Engineer: The target is an HTH gntR-type domain-containing protein from Bacillaceae: MNVKVNRKSKIPYYQQLTQQLLLSITTGNLKKGDHLPSIRQLAAQTNLNLHTVHKSYKELQKKGIITIKPHSRAVVSVDSSKAKTISLQQLSMSVEQILIEAYLLGIKEGQLEEMFQESLRKYYTES

The starting design is a 78-residue minibinder: DEELKRELLESARQDLISSFKKLRSFIKKIRKKGGKMSEDDEVEFHQIMDAIKETRDTFAEFGEDKEFRSIIEDFLNQ

Structure prediction before any mutation:
């Protein structure tokens, strides 16, 4: 497992870790039934605080992606297809939250569309 | 389980104390720059505040909100 935390990002470290672990399951690098590293091992490997890794594992458990049992390492509870479905559902919820905030701030639909298109140009290539 | 709880709270306690030291140093740096913050400074400030929030969430997970507030009070009295 190769986890790299971007210390120059505004995204909290625990969220970065969660996203990368979910991606590993989606791509098949971690499979249903696999054990995750202990929180101590992963904290040492990533140079993250113990409670930060714990928070990431608890988030994954809350989403049904892993199972944490007493005195056992966490186990992946979903296959890659289910992991992708969960990822897309979370993305959809995030988009809805953005739209609600924009509406409450009085941002016009046209302005929001311009913001979205600029973001797309940053990450996607038009041909 | 009880041993893990103690370790997680100690990890959070250390991170909180460290984050306040970083905040104090950050404030001194910004004051020397006349209050002007670069994009890198804004990222640094965000990271410090995120770390504090994360420790708050850890103390709350284990019902230790009073300890969290006590550490903040100690910091503010320095």
């Amino acid at each position: 497992m190769n986890v790299k935390v971007n210390r120059k990002s505004k995204i909290p470290y625990y969220q970065q870790l969660t996203q990368q672990l979910l991606l590993s399951i989606t791509t098949g690098n971690l499979k249903k039934g696999d054990h995750l590293p202990s929180i101590r091992q992963l904290a040492a490997q990533t140079n993250l605080n113990l409670h930060t890794v714990h928070k990431s594992y608890k988030e994954l458990q809350k989403k049904g992606i892993i199972t944490i049992k007493p005195h056992s390492r966490a186990v992946v509870s979903v296959d890659s297809s289910k992991a992708k479905t969960i990822s897309l559902q979370q993305l959809s919820m995030s988009v809805e939250q953005i739209l609600i905030e924009a509406y409450l701030l009085g941002i016009k639909e046209g302005q929001l569309e311009e913001m979205f298109q600029e973001s797309l140009r940053k990450y996607y290539t038009e041909s | 389980d009880e041993e893990l709880k103690r370790e997680l709270l100690e990890s959070a306690r250390q991170d909180l104390i460290s984050s306040f030291k970083k905040l104090r140093s950050f404030i001194k740096k910004i004051r020397k720059k006349g209050g002007k913050m670069s994009e890198d400074d804004e990222v640094e400030f965000h990271q410090i505040m995120d770390a504090i929030k994360e420790t708050r969430d850890t103390f709350a997970e284990f019902g230790e909100d009073k300890e969290f507030r006590s550490i903040i009070e100690d910091f503010l009295n320095q």

Where do they meet?

Analyst: Binder helix 1 lies against target Ile39, Arg40 and the stretch from Asn49 to His54. Helix 2 shares that stretch and reaches target Lys55 and a basic loop around Lys8 and Lys10. All structures and outcomes here are predictions, with no measurements behind them.

Engineer: In binder helix 1, Ala12 rests against target His51. What about alanine 12 to serine?

Analyst: The ranking is essentially unchanged, so the start remains our baseline. Ser12 only grazes target His51, and contacts gained and lost elsewhere may cancel.

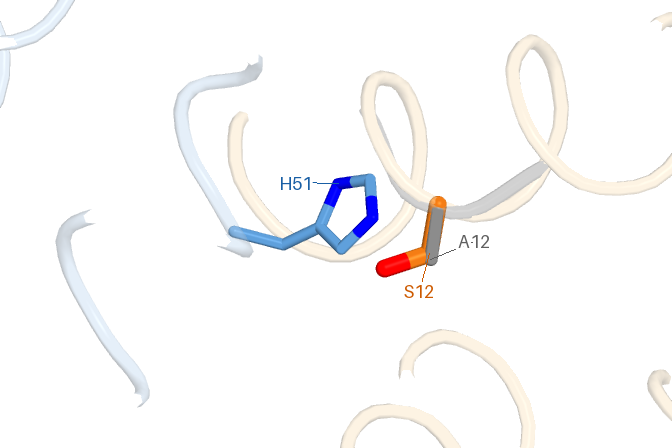
Alanine 12 to serine, with the old side chain gray, the new one orange and target His51 blue. These views use one predicted model apiece and draw its polar contacts as dashes; a bond that most other predictions lack is treated as absent in the text.

Engineer: Take arginine 6 to glutamate, aspartate 15 to threonine and valine 43 to isoleucine. Arg6 has no lasting contact, Asp15 hydrogen-bonds to target Asn49 and His51, and Val43, in helix 2, touches target Lys8 and Lys10.

Analyst: Computed binding goes up, making this candidate the baseline. Glu6 stays unengaged, Thr15 loses the bond to target His51, and Ile43 meets the same lysines. Isoleucine may cover their hydrocarbon stems better, but no mutation can be credited alone.

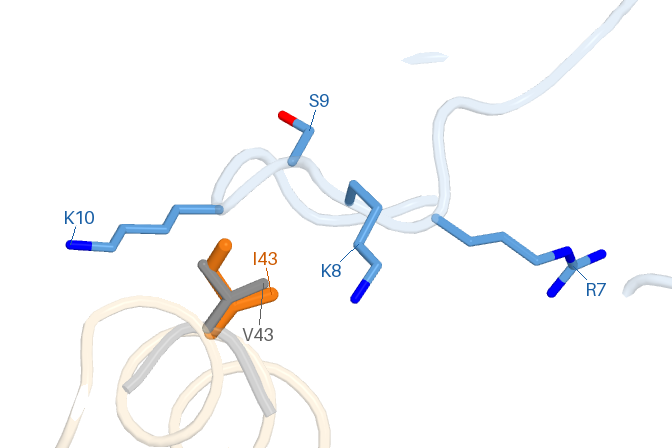
Valine 43 to isoleucine, beside target Lys8 and Lys10.

Engineer: What about threonine 15 to serine with threonine 55 to glutamine? Thr15 contacts target Asn49 and His51, while Thr55 skims that histidine.

Analyst: It ranks far worse, with no reliable binding arrangement. Losing a methyl group or adding a longer side chain may spoil the fit around target His51.

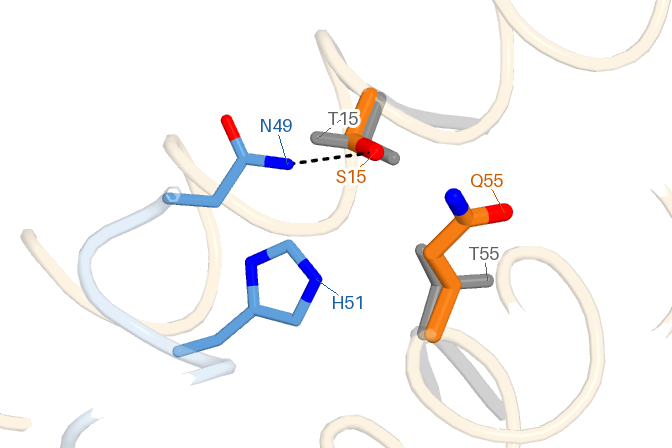
Threonine 15 to serine and threonine 55 to glutamine, near target Asn49 and His51.

Engineer: Consider leucine 4 to tyrosine, leucine 8 to tyrosine and glutamate 54 to glutamine. Leu4 touches target Ile39; Leu8 nestles against target Leu50, His51 and His54; Glu54 contacts target Tyr14 and hydrogen-bonds to target Thr52.

Analyst: The calculation strongly disfavors this and cannot place the binder confidently. The aromatic rings may be too bulky, though the lost charge could also matter.

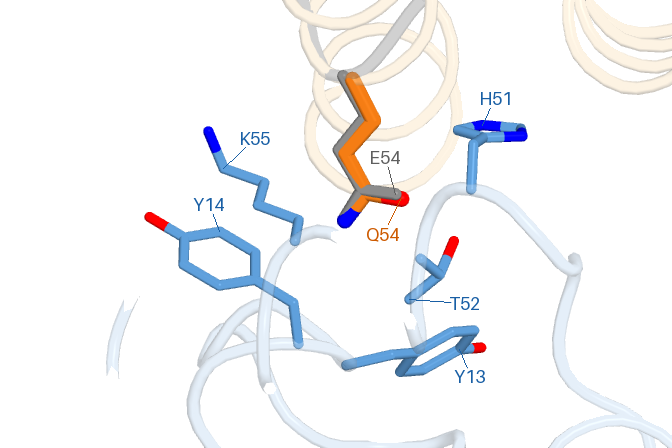
Glutamate 54 to glutamine, overlaid on the baseline pose near target Tyr14, His51 and Thr52.

Engineer: And glutamine 47 to lysine with phenylalanine 62 to leucine? Gln47 hydrogen-bonds to the backbone of target Arg7, and Phe62 brushes target His54.

Analyst: Computed binding goes down. Lys47 bonds to the target backbone at Ser9 and Ile11, but binder Leu62 and Glu61 both lose target His54. That loss, or positive charge beside a basic loop, could be responsible.

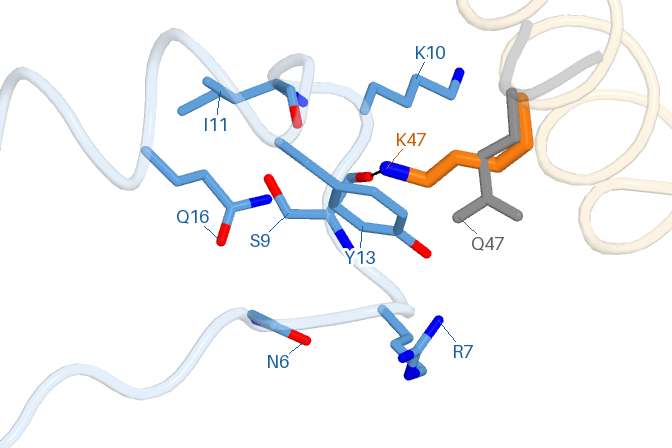
Glutamine 47 to lysine, among target Arg7, Ser9, Ile11 and Tyr13.

Engineer: How about aspartate 1 to asparagine with glutamate 7 to aspartate? Terminal Asp1 touches target His71, and Glu7 forms a salt bridge with target Arg40.

Analyst: This pair ranks worse. Asn1 hardly reaches the histidine, while Asp7 keeps the bridge, perhaps with poorer geometry because it is shorter.

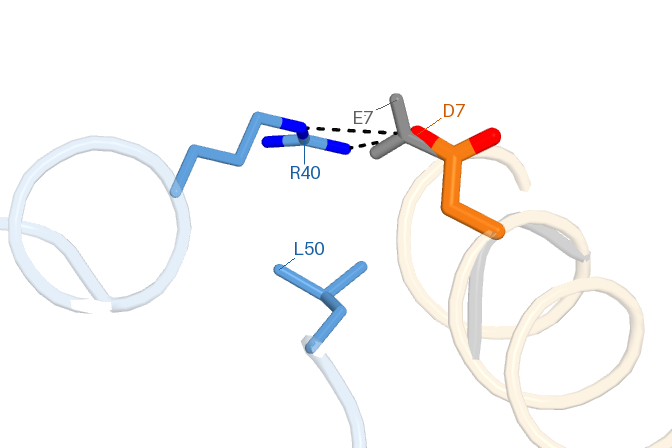
Glutamate 7 to aspartate, with target Arg40 and Leu50.

Engineer: Suppose we combine leucine 8 to valine, threonine 15 to aspartate and aspartate 50 to asparagine. Leu8 and Thr15 both contact target His51, and Asp50, in helix 2, leans on target Pro12.

Analyst: It ranks about level, so the baseline stays. Val8 keeps leucine's partners, Asp15 regains its bond to target His51, and Asn50 adds one to the backbone of target Lys10. Losses elsewhere, including binder Glu61's bond to target His54, may offset these.

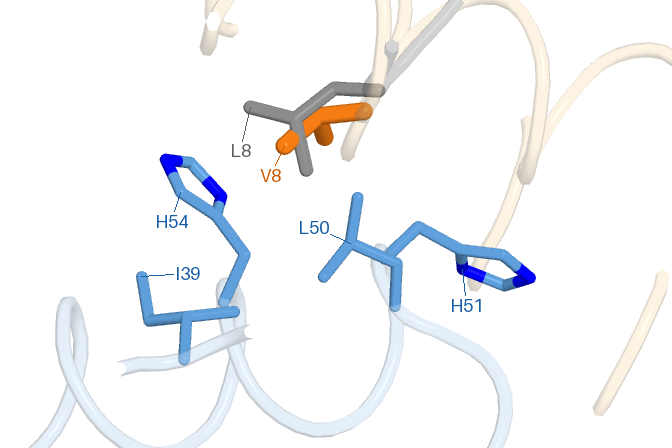
Leucine 8 to valine, facing target Leu50, His51 and His54.

Engineer: What does leucine 4 to serine do alone? Leu4 sits against target Ile39.

Analyst: The calculation disfavors it. Ser4 makes no stable contact, and although binder Glu3 now reaches target Ile39 and Arg40, it probably cannot replace leucine's hydrophobic packing.

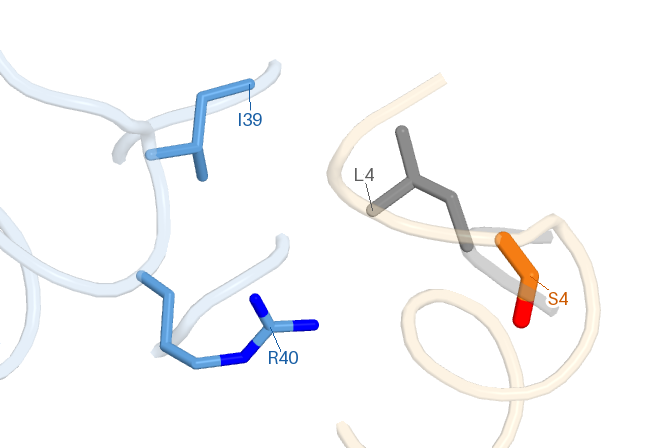
Leucine 4 to serine, near target Ile39 and Arg40.

Engineer: What about just leucine 8 to valine and threonine 15 to aspartate? Leu8 touches target Leu50, His51 and His54, and Thr15 bonds to target Asn49.

Analyst: Computed binding goes down sharply. Val8 keeps those partners and Asp15 adds its histidine bond, but packing against target Ile39 and Pro12 disappears. This pair ranks level when Asn50 accompanies it, so that asparagine appears to compensate.

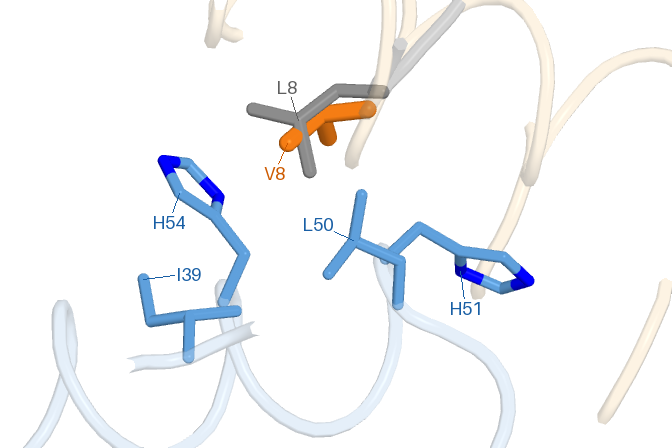
Leucine 8 to valine, with target Ile39, Leu50, His51 and His54.

Engineer: Take serine 19 to threonine, isoleucine 43 to aspartate and aspartate 50 to asparagine. Ser19 has no regular partner, Ile43 covers target Lys8 and Lys10, and Asp50 touches target Pro12.

Analyst: The candidate ranks worse. Thr19 stays unengaged and Asn50 makes its backbone bond, but Asp43 scarcely meets the lysines. Packing on their stems seems more useful here than an opposite charge.

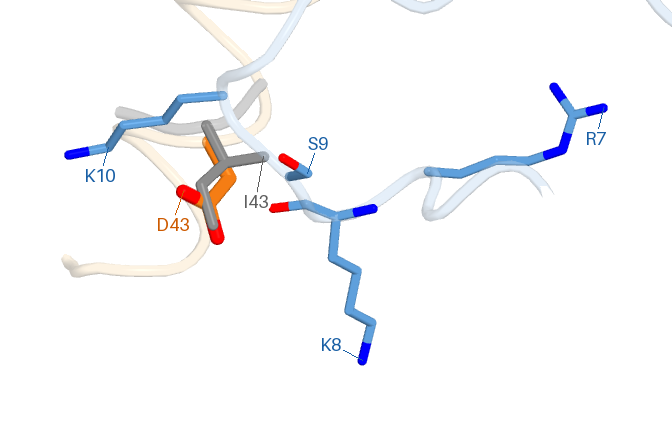
Isoleucine 43 to aspartate, beside target Lys8 and Lys10.

Engineer: And aspartate 40 to phenylalanine with threonine 58 to histidine? In helix 2, Asp40 grazes target Lys8 and Thr58 rests on target His51.

Analyst: They are heavily disfavored, leaving no dependable pose. A ring at 58 might crowd target His51, but its effect cannot be separated from Phe40's.

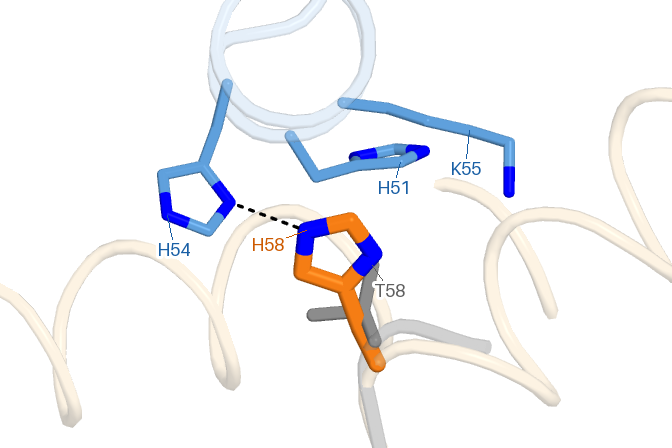
Threonine 58 to histidine, near target His51, His54 and Lys55.

Engineer: Consider threonine 15 to leucine, aspartate 57 to glutamate and threonine 58 to glutamine. Both threonines touch target His51, and Asp57 forms a salt bridge with target Lys55.

Analyst: That ranks far worse, and the binder's placement is uncertain. All three side chains grow, and leucine's cannot hydrogen-bond to target Asn49, so crowding and lost polarity are both plausible.

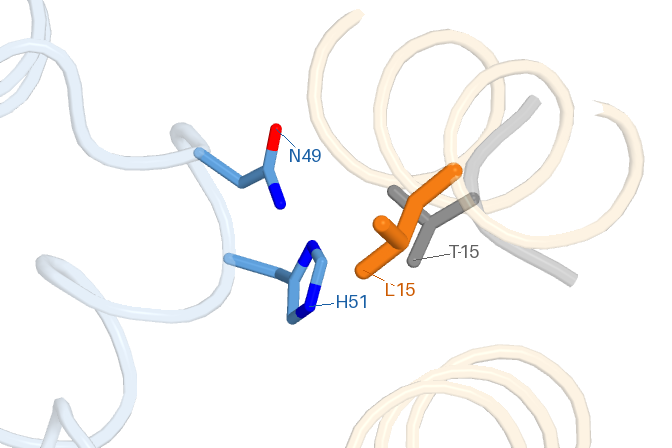
Threonine 15 to leucine, with target Asn49 and His51.

Engineer: How about leucine 4 to asparagine and glutamate 7 to lysine? The old residues meet target Ile39 and Arg40, respectively.

Analyst: Computed binding drops steeply, with no trustworthy pose. Lysine probably repels the arginine, while polar asparagine is a poor partner for isoleucine.

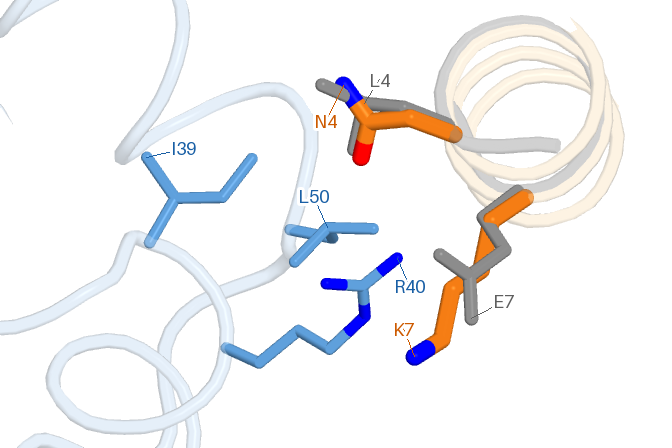
Leucine 4 to asparagine and glutamate 7 to lysine, overlaid on the baseline pose near target Ile39 and Arg40.

Engineer: What about threonine 15 to aspartate with aspartate 50 to asparagine? Thr15 contacts target Asn49 and His51, and Asp50 meets target Pro12.

Analyst: The calculation favors this, and it becomes the baseline. Asp15 hydrogen-bonds to both its partners, and Asn50 to the backbone of target Lys10, although binder Leu4 loses target Ile39. An amide can donate a hydrogen bond where a carboxylate cannot, which likely helps. The candidate that also carries Val8 only ranks level, suggesting leucine fills that position better.

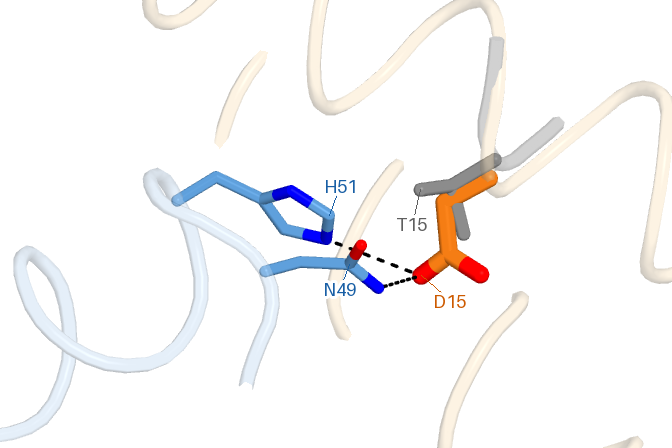
Threonine 15 to aspartate, with target Asn49 and His51.

Engineer: And serine 11 to leucine? Ser11, in helix 1, hydrogen-bonds to the backbone of target Leu50 and His51, and to that histidine's side chain.

Analyst: It ranks far worse, and no convincing complex emerges. Leucine lacks the hydroxyl and is probably too large so close to the target backbone.

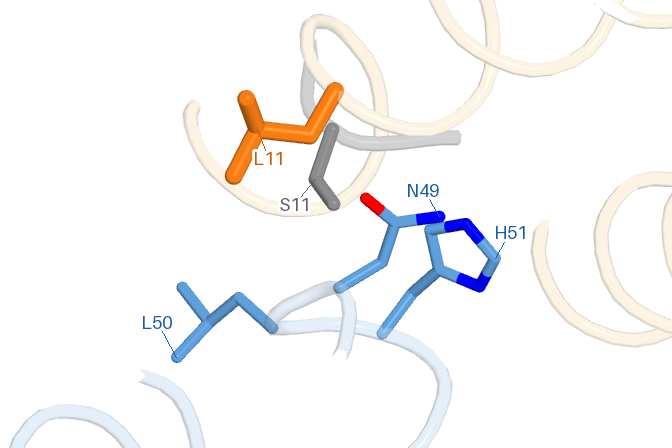
Serine 11 to leucine, beside target Asn49, Leu50 and His51.

Engineer: What about isoleucine 52 to leucine? Ile52, in helix 2, has no persistent target contact.

Analyst: Computed binding goes up, and Leu52 joins the baseline. It has no persistent contact either, so the interface contacts do not explain the gain.

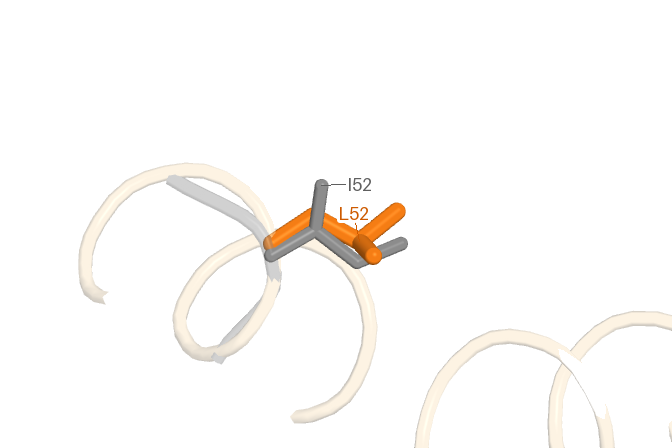
Isoleucine 52 to leucine, with no target residue close enough to draw.

Engineer: And glutamate 54 to arginine? Glu54 now hydrogen-bonds to target His51 and Thr52.

Analyst: Arginine is strongly disfavored. It keeps the threonine bond, loses the histidine bond and lies against target Lys55, where like charges probably repel.

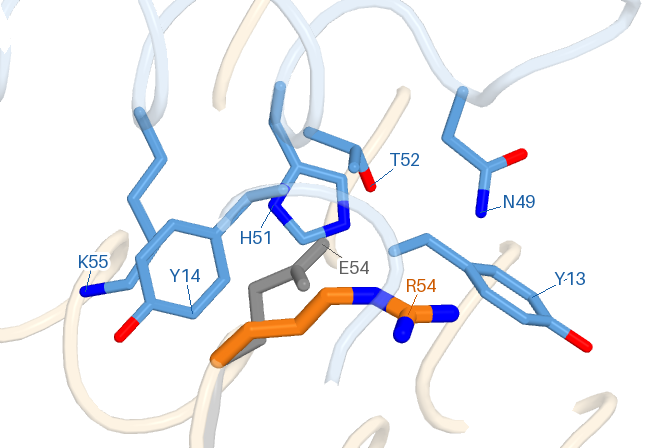
Glutamate 54 to arginine, near target His51, Thr52 and Lys55.

Engineer: Suppose leucine 8 to alanine accompanies glutamate 54 to arginine. Leu8 contacts target Leu50, His51 and His54, while Glu54 holds target His51 and Thr52.

Analyst: This ranks far below the baseline, with no reliable pose. Arg54 alone retains one, suggesting that Leu8's bulk helps seat the binder.

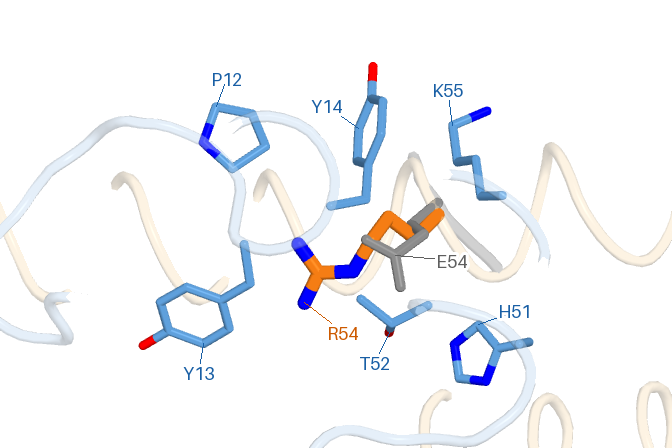
Glutamate 54 to arginine, overlaid on the baseline pose near target His51, Thr52 and Lys55.

Engineer: Take glutamate 42 to valine, histidine 46 to asparagine and threonine 55 to valine. Glu42 brushes target Lys10, His46 lies against it, and Thr55 touches target His51.

Analyst: Computed binding goes far down. Val42 still only brushes the lysine and Asn46 bonds to its backbone, but binder Val55 and Ser11 pack less against target His51. That loosening may contribute, though it hardly explains so large a drop.

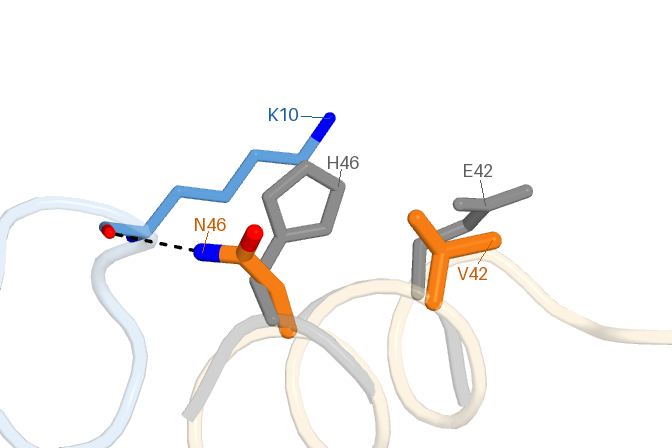
Histidine 46 to asparagine and glutamate 42 to valine, beside target Lys10.

Engineer: Which design ranks best overall?

Analyst: The one carrying arginine 6 to glutamate, valine 43 to isoleucine, aspartate 50 to asparagine and isoleucine 52 to leucine, with Asp15 restored. It ranks far better than the start, and its predicted interface is confident: DEELKEELLESARQDLISSFKKLRSFIKKIRKKGGKMSEDDEIEFHQIMNALKETRDTFAEFGEDKEFRSIIEDFLNQ

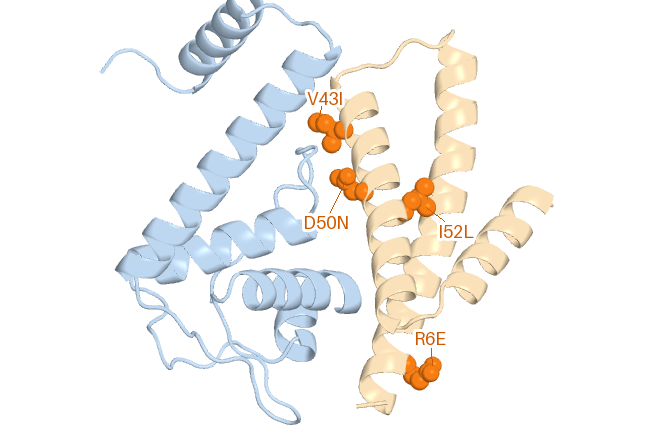
The whole final complex, with the target pale blue, the binder pale orange and side chains that differ from the start as orange spheres.

Engineer: What does this target want from a binder?

Analyst: The predictions favor a close fit around target His51: leucine at binder position 8, small hydrogen-bonding Ser11, compact Ala12, acidic Asp15 and Glu54, and threonines at 55 and 58. Along the target's basic loop, they favor hydrophobic Ile43 against the lysine stems and neutral amides, Gln47 and Asn50, bonding to the backbone. Binder Glu7, Asp40 and Asp57 pair with target Arg40, Lys8 and Lys55, respectively. Leucine is also preferred at binder positions 4 and 52, though neither makes a steady contact in the final complex.

They disfavor leucine at binder position 11, arginine at 54 and smaller side chains at 4 or 8. Less certainly, because those mutations come in combinations, they also disfavor bulk at 8, 15, 55 or 58, positive charge at 7 or 47, and aspartate at 43.